# Single replacements in a minibinder against a YdhG-like domain

The target is a YdhG-like domain-containing protein from Bacteroidota.

Target sequence: MEDELSPLDAYFAARPEPERSCLHFLRRLILQLDPAMTEAWKYRMPFYYLHGKMFCYLRHHRQYRQPYIGIMEGRRLSHPLLLAEGRARVRILLVDPHQDLDAGTISSILLEARRFYPN

Starting binder sequence: MPSLEEIADNPKLQAKVMEGVEKYVKERKKLKKEHGGKDTPEFKKKAKKLTKKYGVESIIDLFGDDYFEQ

Here is the predicted structure of the unmutated complex.
Amino acid sequence: MEDELSPLDAYFAARPEPERSCLHFLRRLILQLDPAMTEAWKYRMPFYYLHGKMFCYLRHHRQYRQPYIGIMEGRRLSHPLLLAEGRARVRILLVDPHQDLDAGTISSILLEARRFYPN
Amino acid sequence: MPSLEEIADNPKLQAKVMEGVEKYVKERKKLKKEHGGKDTPEFKKKAKKLTKKYGVESIIDLFGDDYFEQ
């Protein structure tokens, strides 16, 4: 029974530390942002939906060797920490797992994005 | 062309799209080795043609090239 992980659970379990702890922290922070937030496995990554619409996703950036949050409506934000890297719609927020995690700044950015998801 | 949201909500369609992604990743990796493992202008030009061949341009436009580096 517990020997088979879902692809979603396997994704979080497969990362080495400190990235694994960082990803679990980000997972909790996103899910706690709004009681309507839900989690799904899409495009081989953890996706988060708010009111039936894609809100953000989590991934590992190979070149930076850091986890990041992909914010689906990120082009509508102008925060200096957000990067496009050639993405037309999504903006990414890199999180350094070797530094103290700034939950306040991360939450502030995500709350700005939440304003595009009424109801 | 269905949107990324429509693809995500259709398991058969998503699986077909991800098949194209996997083929693109395999050929892109081979192509990069042929160019010394570097993002030379010739590599970039040929890689762009591969995105059209496997229909993954919208994935790059949304998720970036980093999506294929896993």
């Amino acid at each position: 029974m517990e020997d088979e992980l879902s692809p979603l659970d396997a994704y979080f379990a497969a990362r080495p530390e400190p990235e694994r702890s960082c990803l679990h922290f980000l997972r909790r922070l996103i899910l706690q942002l709004d009681p309507a937030m839900t989690e799904a496995w899409k495009y081989r990554m953890p996706f988060y939906y708010l009111h039936g619409k894609m809100f953000c996703y989590l991934r590992h950036h190979r070149q930076y060797r850091q986890p990041y949050i992909g914010i689906m409506e990120g082009r509508r934000l102008s925060h200096p920490l957000l990067l496009a890297e050639g993405r037309a719609r999504v903006r990414i927020l890199l999180v350094d797992p070797h530094q103290d995690l700034d939950a306040g700044t991360i939450s502030s950015i995500l709350l700005e994005a939440r304003r595009f998801y009424p109801n | 062309m269905p949107s990324l949201e429509e693809i995500a909500d259709n398991p058969k369609l998503q699986a077909k799209v991800m098949e194209g992604v996997e083929k693109y990743v395999k050929e892109r990796k081979k192509l990069k080795k042929e160019h010394g493992g570097k993002d030379t202008p010739e590599f970039k030009k040929k890689a762009k043609k591969l995105t059209k061949k496997y229909g993954v341009e919208s994935i790059i436009d949304l998720f970036g090239d980093d999506y294929f580096e896993q």

Every structure and effect on binding here is a computed prediction, presumably a reasonable guess, and none has been measured.

## Asp66Leu

Asp66Leu is predicted to be neutral for binding. In binder helix 5, Asp66 hydrogen-bonds to target His61, Tyr68 and the backbone of Arg62. Leucine's side chain cannot form these bonds and only grazes target Arg59 and Arg62, so this polar network appears dispensable. The starting design remains the baseline, the best design so far.

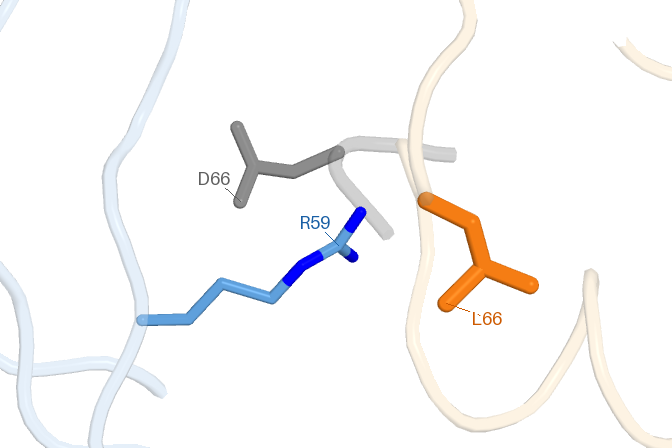
Asp66Leu near target Arg59, with the old binder laid onto the new pose, the old side chain gray, the new one orange and the target residue blue. These views use one predicted model apiece and draw its polar contacts as dashes; only those that persist from model to model count as bonds in the text.

## Asp66Gln

For Asp66Gln, the predicted outcome is no change in affinity. Glutamine still rests against target His61 but loses the aspartate's hydrogen bonds, again suggesting that they contribute little. Asp66 stays.

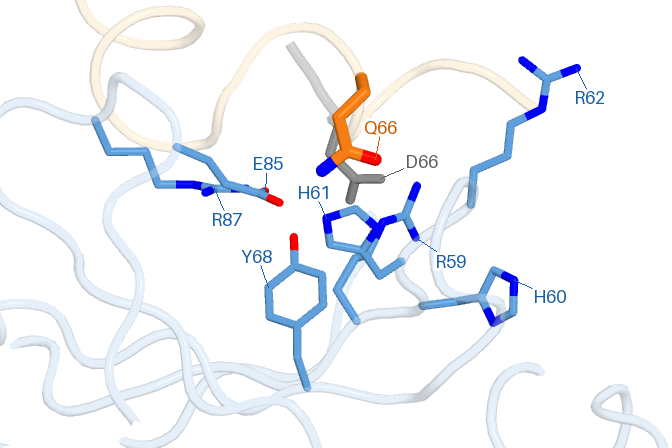
Asp66Gln with nearby target residues, including His61, Arg62 and Tyr68.

## Gln14Asp

The expected consequence of Gln14Asp is preserved binding. Gln14, in binder helix 2, hydrogen-bonds to the backbone of target Tyr43. Aspartate also bonds to Tyr43 and adds a salt bridge to target Lys42. Among other adjustments, binder Leu4 and Ala8 lose backbone hydrogen bonds to those same residues, so gains and losses may cancel. The baseline is unchanged.

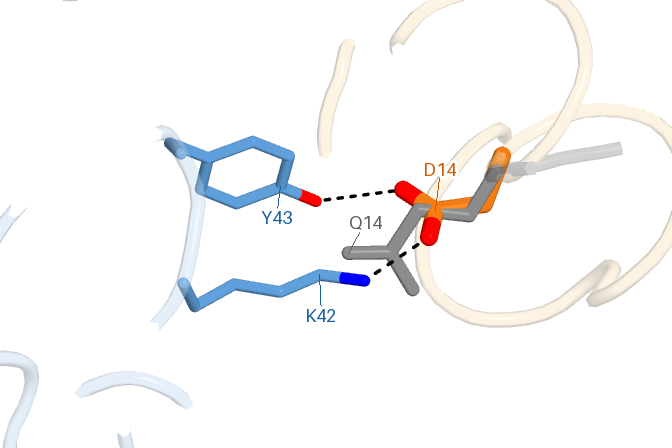
Gln14Asp beside target Lys42 and Tyr43, with the old binder laid onto the new pose.

## Tyr67Glu

The Tyr67Glu change seems to do nothing to predicted binding. In binder helix 5, Tyr67 lies against target Tyr43, Met45 and Arg59 and hydrogen-bonds to the Tyr43 backbone. Glutamate instead forms salt bridges with target Arg59 and Arg87, touches Tyr57 and bonds to Tyr68, while binder Phe68 takes up contact with target Met45. Charge pairing plausibly makes up for the lost ring. Tyr67 is retained.

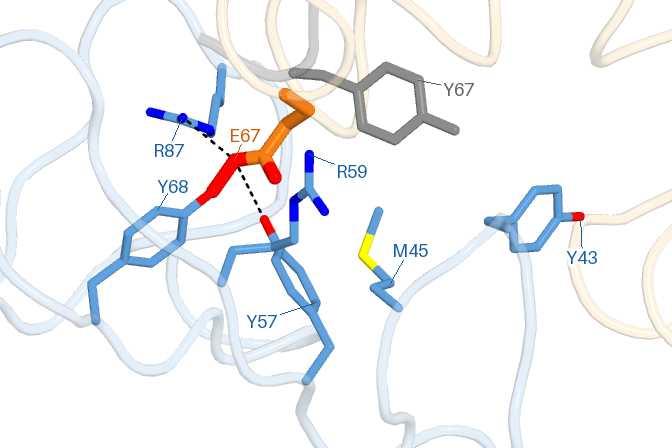
Tyr67Glu among target Tyr43, Met45, Tyr57, Arg59, Tyr68 and Arg87.

## Phe63Asp

Phe63Asp is predicted to be strongly unfavorable for binding. Phe63, in binder helix 4, nestles against target Tyr43, Met45, Phe47 and Tyr57, and its backbone hydrogen-bonds to target Arg87. The variant cannot be placed reliably on the target, so its contacts are unknown. A likely cause is the cost of stripping water from a charged side chain at this hydrophobic patch. The baseline keeps Phe63.

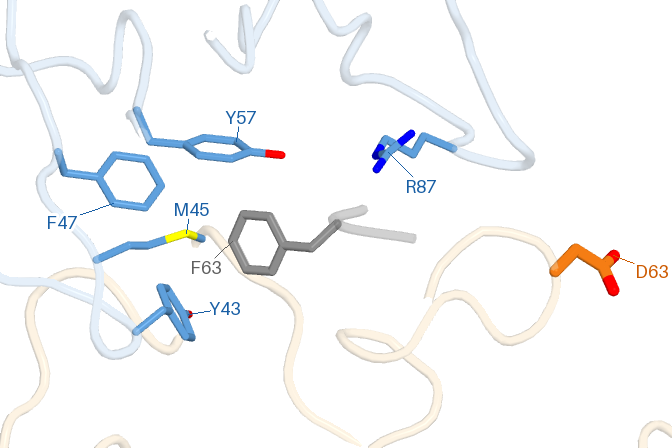
Phe63Asp laid onto the earlier design's pose, with target Tyr43, Met45, Phe47, Tyr57 and Arg87.

## Asp61Asn

For Asp61Asn, the prediction is no change in affinity. This position in binder helix 4 hydrogen-bonds to target Ala88, backbone to backbone, and keeps that bond without the charge. Binder Ile59 loses contact with target Tyr43 at no apparent cost. Asp61 stays.

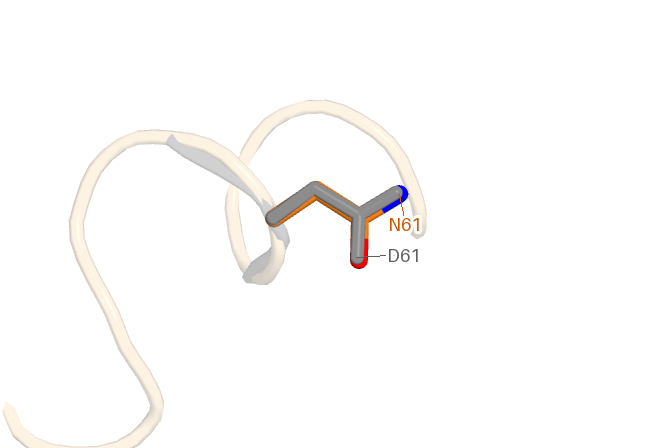
Asp61Asn, with no target residue close enough to be drawn.

## Leu4Phe

The modelled consequence of Leu4Phe is preserved binding. Leu4, in binder helix 1, touches target Tyr43 and bonds to it through the binder backbone. The larger phenylalanine lies against target Met54, Met72 and Arg89 instead. That packing may be offset by lost hydrogen bonds, including those from binder Ala8 and Gln14. The replacement is not kept.

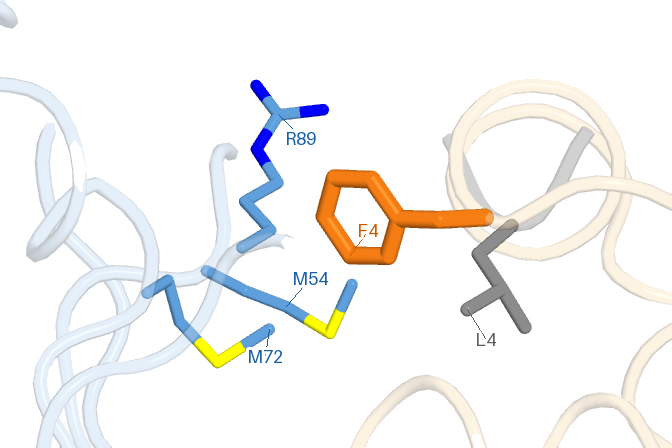
Leu4Phe with target Met54, Met72 and Arg89, the old binder laid onto the new pose.

## Gln14Tyr

The Gln14Tyr change seems to help predicted binding. Tyrosine preserves the hydrogen bond from binder helix 2 to the backbone of target Tyr43 and also packs against that residue. Neither glutamine nor aspartate offers this combination, which plausibly explains the gain. It comes even though binder Ile7 loses contact with target Tyr43, and binder Leu62 with target Met72. This variant becomes the baseline.

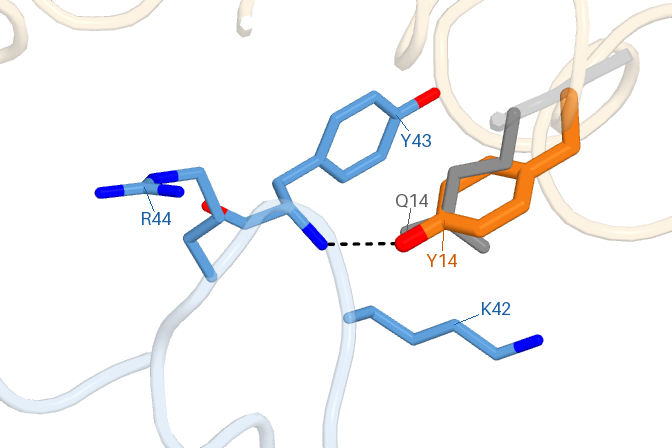
Gln14Tyr beside target Lys42, Tyr43 and Arg44.

## Leu4Asn

Leu4Asn is predicted to be neutral for binding against the Tyr14 baseline. The polar asparagine gives up leucine's packing and backbone bond with target Tyr43, and only brushes Tyr43, Met54 and Arg89. New contacts from binder Ala8 to target Met54 and from binder Asp66 to target Arg59 may compensate. Leu4 stays.

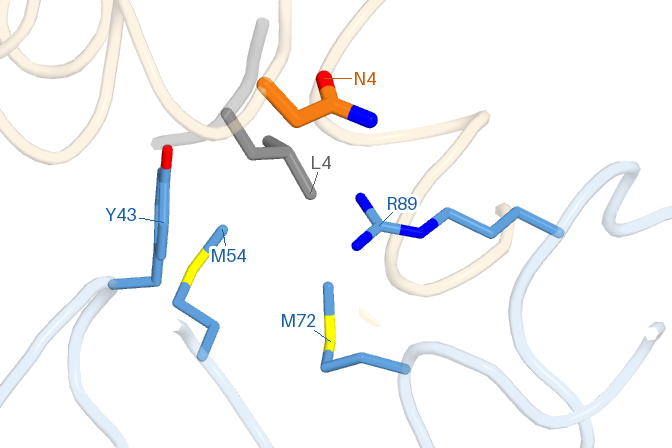
Leu4Asn with target Tyr43, Met54, Met72 and Arg89.

## Phe63Gln

For Phe63Gln, the predicted outcome is unchanged affinity. Glutamine loses the ring's packing in the hydrophobic patch, and the binder shifts, with the backbone at position 63 bonding to target Arg59 as well as Arg87. Binder helix 1 gains contacts, while binder Tyr14 and Asp61 lose hydrogen bonds. An uncharged side chain may be easier to accommodate than aspartate, although Tyr14 is now present too. Phe63 is retained.

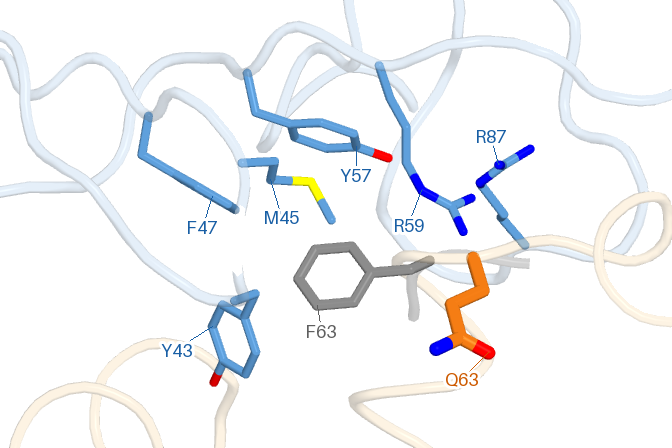
Phe63Gln among target Tyr43, Met45, Phe47, Tyr57, Arg59 and Arg87.

## Phe63Leu

The computed consequence of Phe63Leu is preserved binding. Though hydrophobic, leucine does not reproduce the ring's packing. The pose shifts, leaving backbone bonds to target Arg59 and Arg87, and binder Ile7 and Ala8 gain packing with target Tyr43 and Lys42, respectively. Rearrangement again appears to absorb the loss of the ring. The baseline holds.

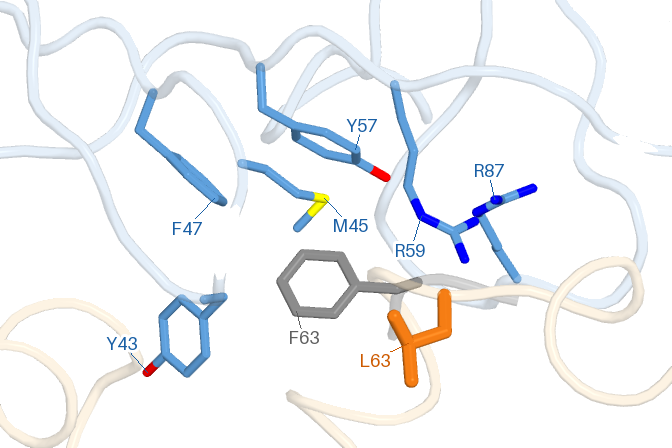
Phe63Leu among target Tyr43, Met45, Phe47, Tyr57, Arg59 and Arg87.

## Tyr67Arg

The Tyr67Arg change seems to make no difference to modelled binding. Arginine loses the tyrosine's contacts with target Tyr43 and Met45 and only skims target Arg59 and Arg62, which share its charge. The binder shifts and gains some helix 1 contacts while losing others, which does not clearly explain the tolerance. Tyr67 stays.

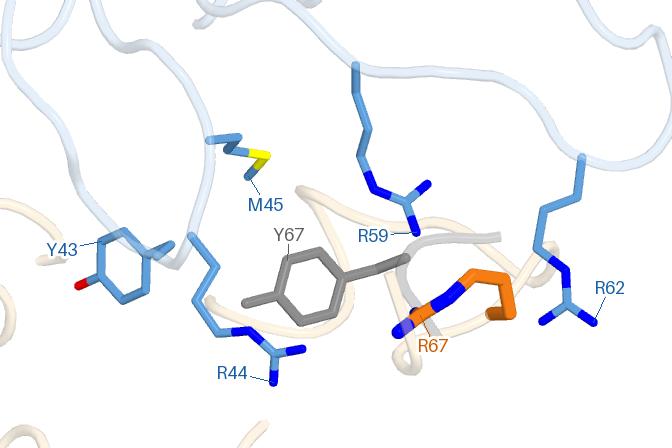
Tyr67Arg with target Tyr43, Arg44, Met45, Arg59 and Arg62.

## Gln70Glu

Gln70Glu is expected to be neutral for binding. The binder's C-terminal glutamine hardly reaches target Arg62. Glutamate bonds to it through the binder backbone and forms a salt bridge with target Arg44, while binder Tyr67 loses packing with target Arg59. Bonds from a presumably mobile chain end may be worth little. Gln70 is retained.

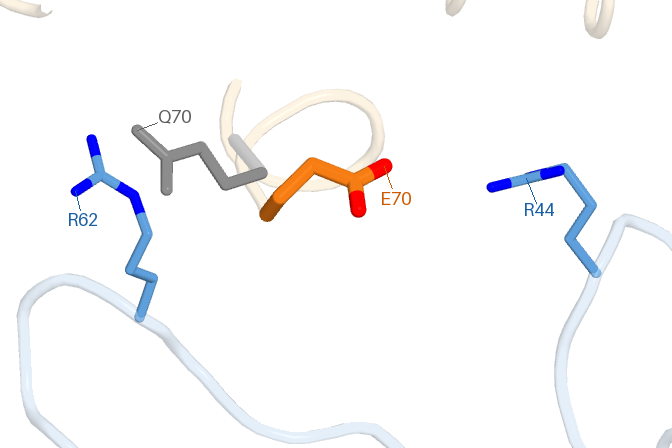
Gln70Glu with target Arg44 and Arg62.

## Leu62Tyr

For Leu62Tyr, the predicted outcome is a gain of affinity. In the baseline, Leu62 of binder helix 4 makes only glancing contact with target Arg87 and Val90. Tyrosine lies against target Met72 and Arg89 and hydrogen-bonds to the latter. Binder helix 1 also gains contacts, although its Glu5 loses a salt bridge to Arg89. Firmer engagement of this target loop is a likely reason for the gain. The variant, carrying Tyr14 and Tyr62, becomes the baseline.

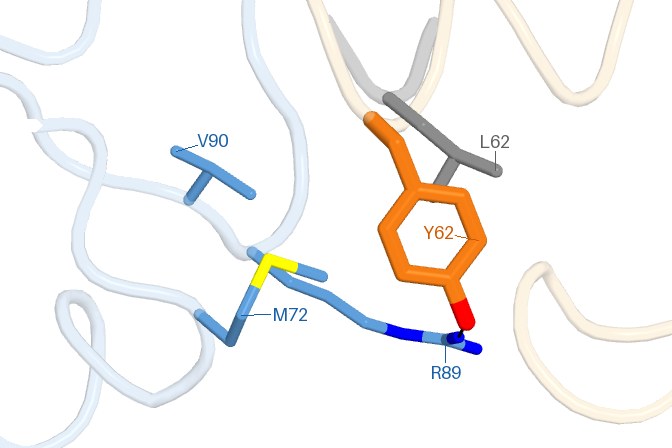
Leu62Tyr beside target Met72, Arg89 and Val90.

## Tyr62Asp

The predicted consequence of Tyr62Asp is strengthened binding. Aspartate gives up the ring's contact with target Met72 but still rests against target Arg89, now forming a salt bridge. Binder Glu5 regains its own bridge to Arg89, and binder Tyr14 adds packing with target Lys42. The progression from leucine to tyrosine to aspartate suggests that pairing with this arginine matters more than bulk. The baseline now carries Tyr14 and Asp62.

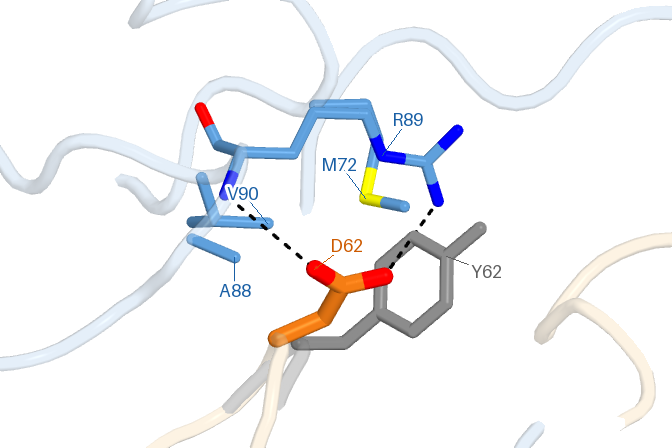
Tyr62Asp beside target Met72, Ala88, Arg89 and Val90.

## Glu22Asp

The Glu22Asp change seems to do nothing for computed affinity. In the baseline, Glu22 of binder helix 2 scarcely meets target Arg44, whereas the shorter aspartate forms a salt bridge with it. Glutamate makes that bridge in the starting design, so the two acids may be largely interchangeable. Glu22 stays.

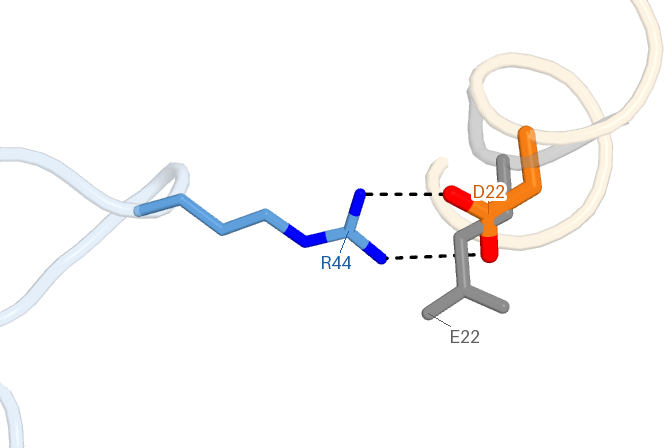
Glu22Asp with target Arg44.

## Gln70Arg

Gln70Arg is predicted to be neutral for binding. In this baseline, the terminal glutamine touches target Arg59 and bonds to the backbone of target His60. Arginine loses both contacts and brings a positive charge near target Arg44. A new salt bridge from binder Asp66 to target Arg59 may offset this. The replacement is not kept.

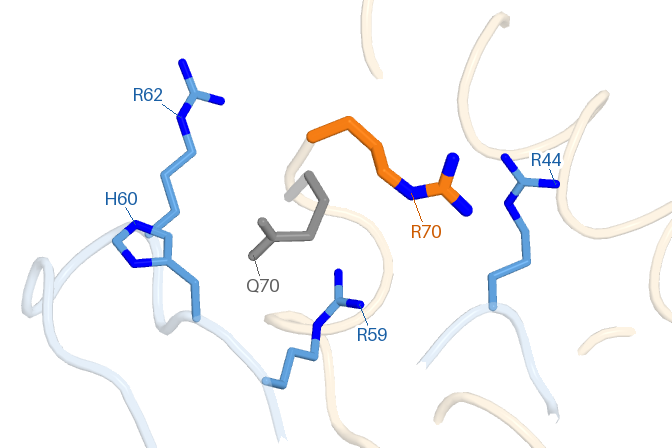
Gln70Arg with target Arg44, Arg59, His60 and Arg62.

## Ile59Leu

For Ile59Leu, the predicted outcome is no change in affinity. Both side chains reach from binder helix 4 to lie against target Tyr43, consistent with their similar size and hydrophobicity. The baseline keeps Ile59.

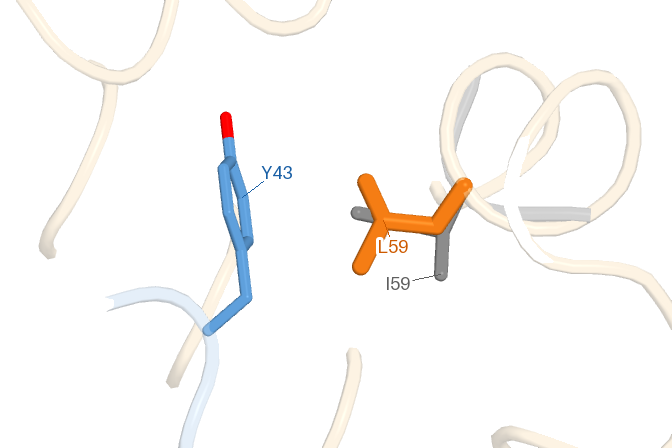
Ile59Leu beside target Tyr43.

## The best design

Final binder sequence: MPSLEEIADNPKLYAKVMEGVEKYVKERKKLKKEHGGKDTPEFKKKAKKLTKKYGVESIIDDFGDDYFEQ

This design differs from the start by Gln14Tyr and Leu62Asp, the latter reached by way of tyrosine. It is predicted to bind far better than the start, and its interface is modelled with confidence.

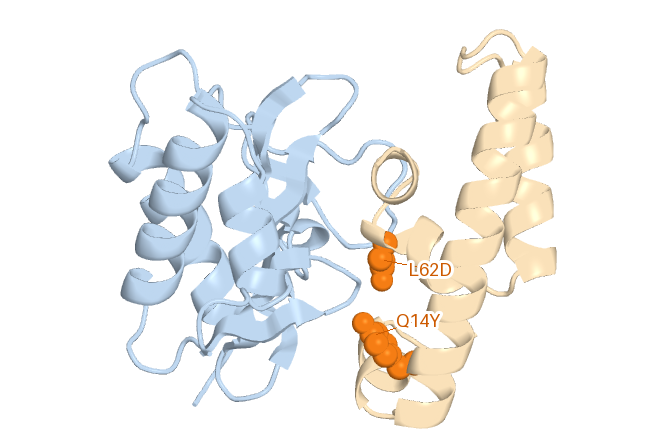
The whole final complex, with the target pale blue, the binder pale orange and the side chains that differ from the start as orange spheres.

## What this target wants from a binder

The predictions favor a binder that surrounds target Tyr43 with hydrophobic and aromatic side chains and offers negative charge to target Arg89. At binder position 14, tyrosine does best of the residues tried, apparently because it combines packing with a hydrogen bond to the target backbone. At binder position 62, salt-bridging aspartate ranks above hydrogen-bonding tyrosine, which ranks above leucine.

Binder Phe63 covers the patch formed by target Tyr43, Met45, Phe47 and Tyr57. The predictions favor keeping this position uncharged: glutamine and leucine are tolerated alongside Tyr14, with a shifted pose, while aspartate, tried only on the starting design, is the replacement to avoid.

Binder positions 4, 66, 67 and 70 accept quite different side chains, and positions 22, 59 and 61 accept the conservative replacements tried. New salt bridges from binder positions 14, 22, 67 and 70 bring no predicted gain, so the advantage of an acid appears specific to its placement beside target Arg89.